Sizing up a nanobody against a bacterial STAS/SEC14 domain

The target is a bacterial STAS/SEC14 domain-containing protein, possibly just one domain of a longer chain. The site lies near its N-terminus, where a beta strand runs beside a helix bearing both acidic and nonpolar side chains. The binder is a 126-residue nanobody, numbered sequentially along the chain and not by an antibody scheme. Every structure and binding effect here is a computed best guess, and none has been measured.

Target sequence: MSYTIAISENGQYIICRVIGSMTVEIGQEFAKEMDSISRANNIKRFLTDVREAPNISSIYQNYEYAYKDMIDLKLQRDIRSAILADTADATHNFLETVARNAGYDVRVFHDESAAIAWLNEEM

Starting nanobody: EVQLQASGGGLVQAGGSLRLSCAASGRTESIGTVAWFRQAPGKEREFVTAIRWYSDRTSYTDSVKGRFTISRDNAKNTVYLEMNSLKPEDTAVYYCATGRTISPDREREEEFYDYWGQGTQVTVSS

Predicted structure:
Amino acid sequence: MSYTIAISENGQYIICRVIGSMTVEIGQEFAKEMDSISRANNIKRFLTDVREAPNISSIYQNYEYAYKDMIDLKLQRDIRSAILADTADATHNFLETVARNAGYDVRVFHDESAAIAWLNEEM
Amino acid sequence: EVQLQASGGGLVQAGGSLRLSCAASGRTESIGTVAWFRQAPGKEREFVTAIRWYSDRTSYTDSVKGRFTISRDNAKNTVYLEMNSLKPEDTAVYYCATGRTISPDREREEEFYDYWGQGTQVTVSS
């Protein structure tokens, strides 16, 4: 299980790419790192690529992540966050739902260009 | 592009201390990880320590843990390596290196890093 984090080439978003089974524990680890980079560079747009990383955490673990762990980690709430999952992979959909209900702007995508386009939209 | 300048090497007696500096310039906002590697005569270059540029998380090879401390001063775009309780086997050319990526699994690998400073010689006499 591994992940990499970098600022995108154009500097507009932070990319995390995950390989292997995705858990809420690993999610907490890279979310904390992305938050540090975000605050230091004022980058509010995240792309998390899980196309090779199905979510194997339980429903309860994902619920607790959205309503407890993200708050305990003091993660910023004004982040636009795209989750890029494999086309046949629905294992991240529950986290999308509970994170949105907890007030975080999270969306699942199955196309990288669509995810990046959404990240670059203005309100 | 990031440019690195390592300094602070020298000759020191066993049990002594040195502080190395690695000053970064250029596109320093893209730095993710900074590391020190070292190469003793006749040996392959080996990982010594790394620091995450923005989060202060660190890692150390076993032989230096407790004796060496890596730190950063982002206002000066500089990473420091405080080396205490130096031993003759610490004698090497020390290189700082940086990459734009953070990866817990890969930060000990030479190929992970894109930009390398010139080395600075550390010599520990017995």

At the start, the nanobody's CDR2 loop meets the helix through R52, Y54, S55 and R57, while CDR3 follows the strand. Each mutant is built on, and compared with, the best design so far, called the reference.

1. Q: What does I102M do in the nanobody's CDR3? A: Predicted binding is greatly reduced. I102 forms a backbone hydrogen bond with target I5 and rests against target E33, whereas the mutant cannot be placed on the target with confidence. Branched isoleucine favors an extended backbone, and a longer, floppier methionine may support this strand pairing less well.

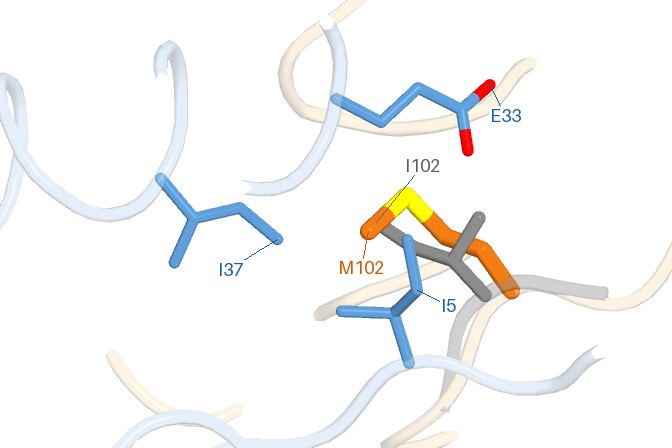
I102M near target I5, E33 and I37, with the old side chain in gray, the new one in orange and target residues in blue. Dashes in these pictures mark polar contacts in a single prediction; only those that persist from model to model count as bonds in the text.

2. Q: How does R57G in CDR2 fare? A: It reduces predicted binding. R57 forms a salt bridge with E29 on the target helix, and with glycine there the model finds no convincing arrangement. Losing the positive charge is a likely cause, though glycine may also loosen the loop.

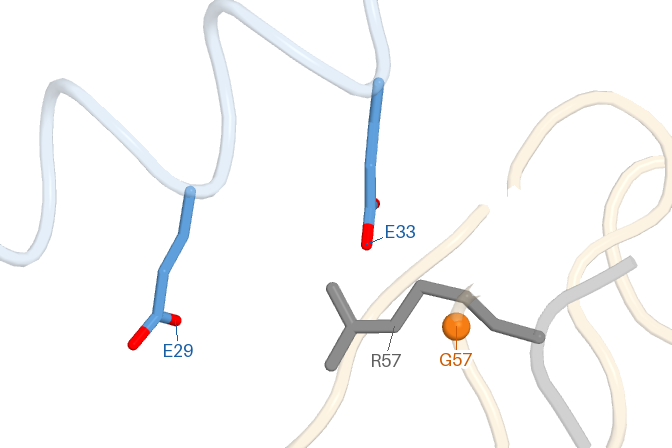
R57G with target E29 and E33.

3. Q: What happens when Y54K and S55N are combined in CDR2? A: Predicted binding is sharply reduced. In the reference, Y54 lies across target S36, I37, A40 and N41 and hydrogen-bonds to N41, while S55 hydrogen-bonds to target E33. The mutant has no reliable docked structure. Lysine lacks the broad ring and asparagine is bulkier than serine, but this pair cannot tell us how much each matters.

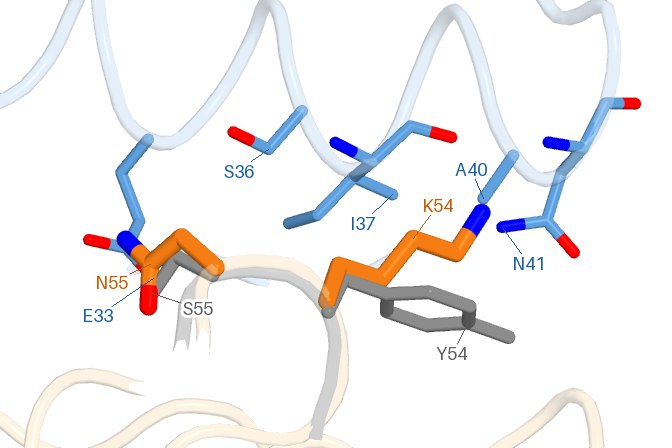
Y54K and S55N laid onto the earlier design's pose, with target E33, S36, I37, A40 and N41.

4. Q: And R52Y together with Y54R, in the same loop? A: The reduction in predicted binding is large, and the docking is uncertain. Arginine and tyrosine effectively trade places. Tyrosine cannot reproduce R52's salt bridge with target E33, and arginine puts a charge where Y54 covered a largely nonpolar patch. Either mismatch could contribute.

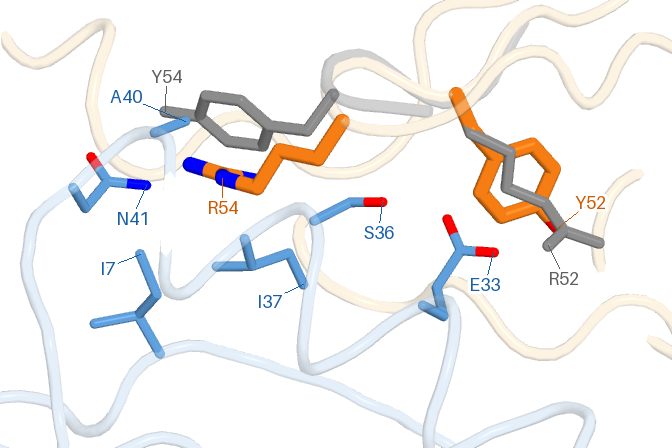
R52Y and Y54R laid onto the earlier design's pose, with target I7, E33, S36, I37, A40 and N41.

5. Q: What comes of G99S with E111D in CDR3? A: Predicted binding is greatly improved, and this mutant becomes the reference. Neither position keeps a consistent contact with the target before or after, so contacts do not explain the gain. Serine is less flexible than glycine and aspartate is shorter than glutamate, which might help settle the loop into a useful shape. Both substitutions carry forward, and neither can be credited alone.

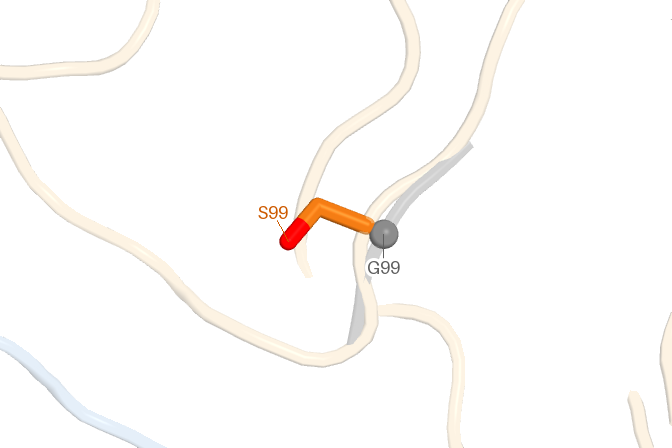
G99S, with no target residue close enough to be drawn.

6. Q: How about the nanobody's E29L in CDR1, paired with I102L in CDR3? A: Predicted binding is reduced. Nanobody position 29 only grazes target I7 and N41, with either side chain. L102 keeps the backbone bond to target I5 and adds contact with I5 and E33, but Y54 loses touch with target S36. Leucine branches farther from the backbone than isoleucine and may suit the strand less well, although the two substitutions are not separated here.

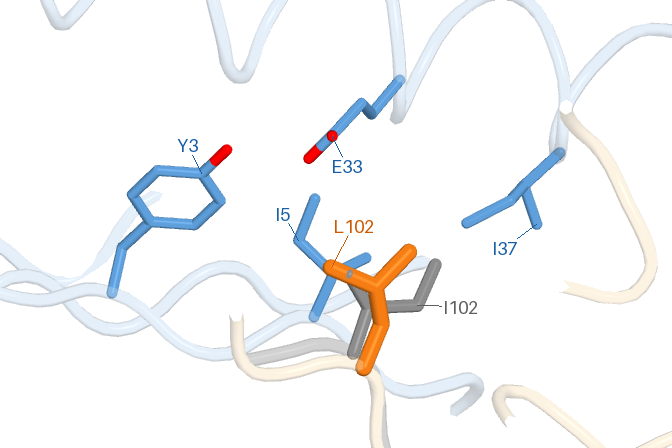
I102L with target Y3, I5, E33 and I37.

7. Q: What is the effect of S55D in CDR2? A: It strongly reduces predicted binding. Serine's hydrogen bond to target E33 gives way to two negative charges close together, and their repulsion probably explains why the nanobody repositions. Y54 gives up target S36, A40 and its bond to N41, reaching instead for A6 and the backbone of I7. Nanobody R27 gains a salt bridge to target E9, which evidently does not compensate.

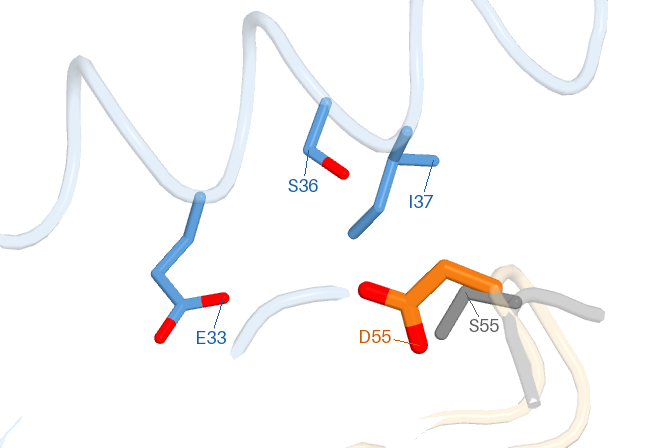
S55D with target E33, S36 and I37, the old binder laid onto the new pose.

8. Q: What about S55N by itself? A: Predicted binding is reduced. Asparagine keeps the hydrogen bond to target E33, adds one to S36 and leans on I37. Its neighbor Y54, however, moves off target S36 and A40 toward A6 and I7, exchanging its original bond with N41 for one involving backbone. Both replacements at 55 displace the tyrosine, suggesting that serine's small size matters.

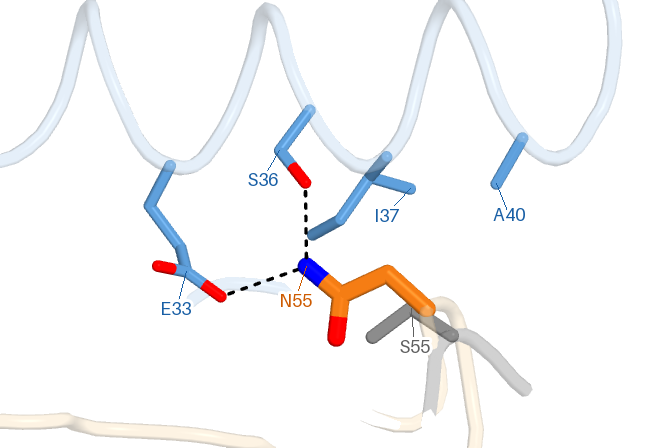
S55N with target E33, S36, I37 and A40, the old binder laid onto the new pose.

9. Q: How does CDR3 respond to I102Y? A: Predicted binding is reduced by a wide margin. The reference pairs this residue's backbone with target I5, but the mutant yields no trustworthy complex. A ring may be too bulky between strand and helix. Like methionine and leucine, tyrosine also lacks isoleucine's branch next to the backbone.

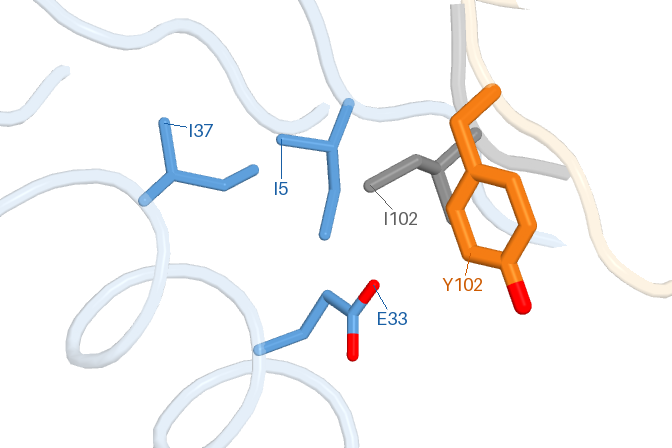
I102Y with target I5, E33 and I37.

10. Q: What follows from T101S, one residue earlier in CDR3? A: Predicted binding is essentially unchanged, and the reference stays. Threonine sits against target T4, while serine, a methyl group smaller, only brushes target I5 and A6. The T4 contact seems to contribute little.

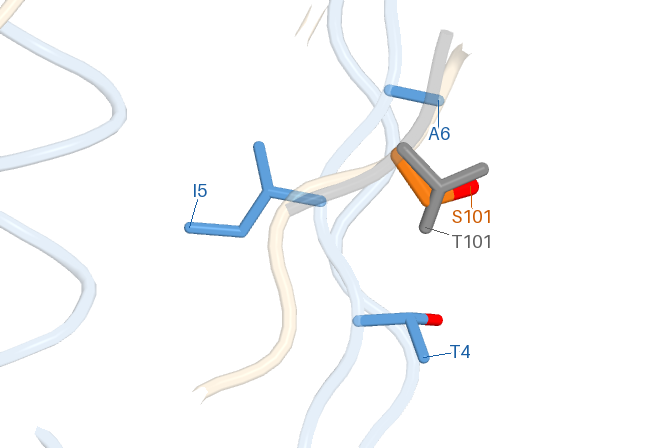
T101S with target T4, I5 and A6.

11. Q: What does G32Q do in CDR1? A: It leaves predicted binding about the same and is not kept. Glycine has no lasting contact, whereas glutamine reaches target I37. Nanobody I102 also gains contact with target I5, but R100 loses its hydrogen bond to the backbone of target I7. These changes may cancel, or a polar amide may gain little beside a hydrophobic residue.

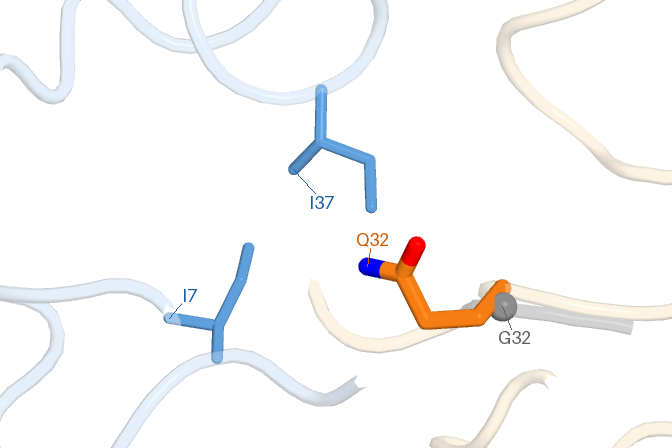
G32Q with target I7 and I37.

12. Q: Where do the nanobody's E29F in CDR1 and P104R in CDR3 lead? A: Predicted binding is effectively unchanged, so neither is retained. F29 settles against target I7, which the glutamate only skimmed. R104 keeps proline's contact with target Y3 and adds a salt bridge to target E29. It also pairs with the Y3 backbone, plausibly using the amide hydrogen that proline lacks. Elsewhere, nanobody R27 bonds to the backbone of target E9, and R52 to target Y3. The contacts do not explain why all this brings no gain.

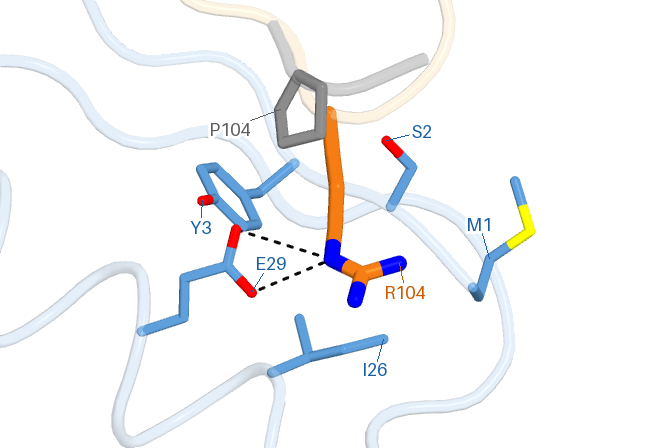
P104R with target M1, S2, Y3, I26 and E29.

13. Q: How does G32L in CDR1 compare? A: Predicted binding is improved, making this the new reference. Where glycine offered no side chain, leucine touches both A6 on the target strand and I37 on the helix. As with glutamine, I102 gains contact with target I5 and R100 loses its bond to target I7. The advantage therefore probably comes from leucine itself, a nonpolar group covering a nonpolar patch.

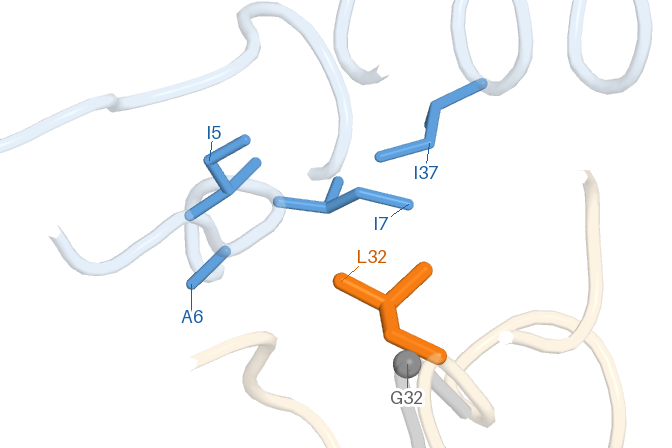
G32L with target I5, A6, I7 and I37.

14. Q: What results from R52N plus Y54K in CDR2? A: The pair reduces predicted binding. R52 has a salt bridge with target E33 and a hydrogen bond to target Y3, while the shorter, neutral asparagine manages only a hydrogen bond to E33. K54 still lies along target S36, I37 and A40 but lacks tyrosine's bond to N41. Nanobody I102 also loses contact with E33. The loss of charge pairing and of the tyrosine could both matter.

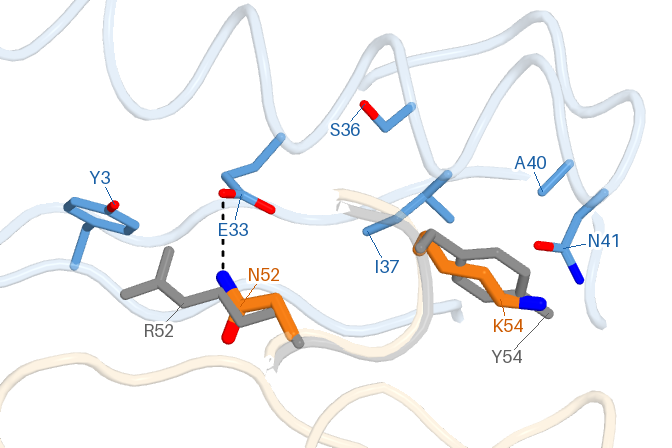
R52N and Y54K with target Y3, E33, S36, I37, A40 and N41.

15. Q: What does L32S bring to CDR1? A: Predicted binding is greatly reduced. Leucine's contacts with target A6 and I37 disappear, and serine makes no stable ones of its own. R100 recovers its bond to the backbone of target I7, yet that does not offset the loss. A small, polar side chain presumably leaves the hydrophobic patch uncovered.

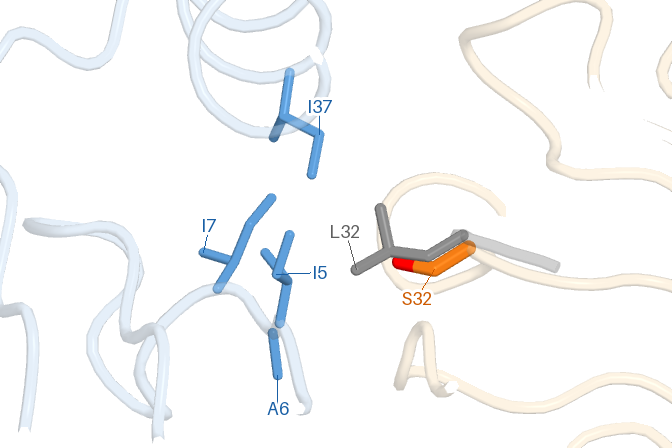
L32S with target I5, A6, I7 and I37.

16. Q: What is the outcome of R100I in CDR3? A: Predicted binding is about unchanged, and the reference keeps its arginine. In the starting design, R100 bonded to the backbone of target I7 and formed a salt bridge with target E9. In the current reference it makes only glancing contact with target I5 and A6, as does isoleucine, so there is probably little to lose.

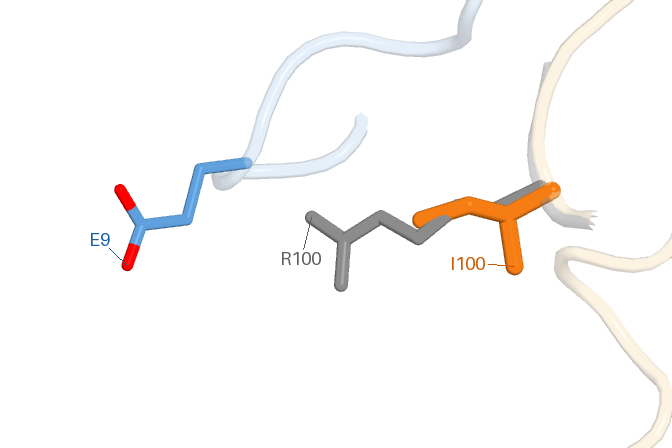
R100I with target E9.

The best design overall is mutant 13, carrying G32L, G99S and E111D. Its predicted binding is greatly improved over the start, and its interface is modelled with confidence.

Final nanobody: EVQLQASGGGLVQAGGSLRLSCAASGRTESILTVAWFRQAPGKEREFVTAIRWYSDRTSYTDSVKGRFTISRDNAKNTVYLEMNSLKPEDTAVYYCATSRTISPDREREEDFYDYWGQGTQVTVSS

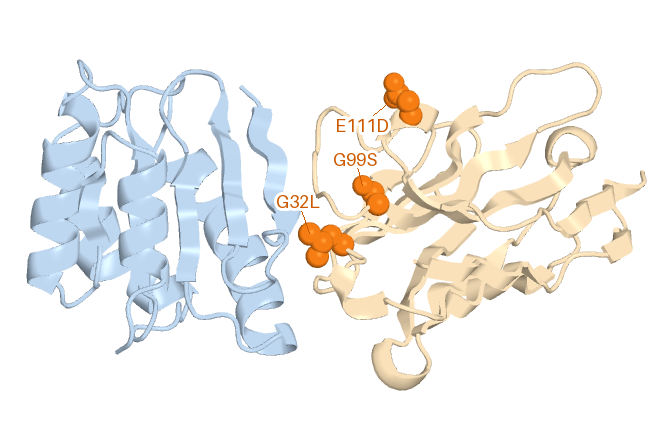
The whole final complex, with the target in pale blue, the nanobody in pale orange and side chains that differ from the start as orange spheres.

So what does this target want? Along the helix, the predictions favor positive charge at nanobody positions 52 and 57, where arginines meet target E33 and E29. They favor a small, neutral serine at 55 and a tyrosine at 54 that covers target S36, I37 and A40 while bonding to N41. The evidence for 52 and 54 comes only from paired substitutions.

Along the strand, they favor isoleucine at nanobody position 102, its backbone paired with target I5, and a hydrophobic leucine at 32 spanning target A6 and I37. S99 and D111 are favored as a pair, despite making no consistent contact. Nanobody positions 100, 101 and 104 look more forgiving.

The predictions argue against negative charge beside target E33, a larger residue at nanobody position 55, methionine or tyrosine at 102, glycine at 57 and a small polar residue at 32. Added contacts alone are a poor guide, especially when they come with Y54 moving off its place on the helix.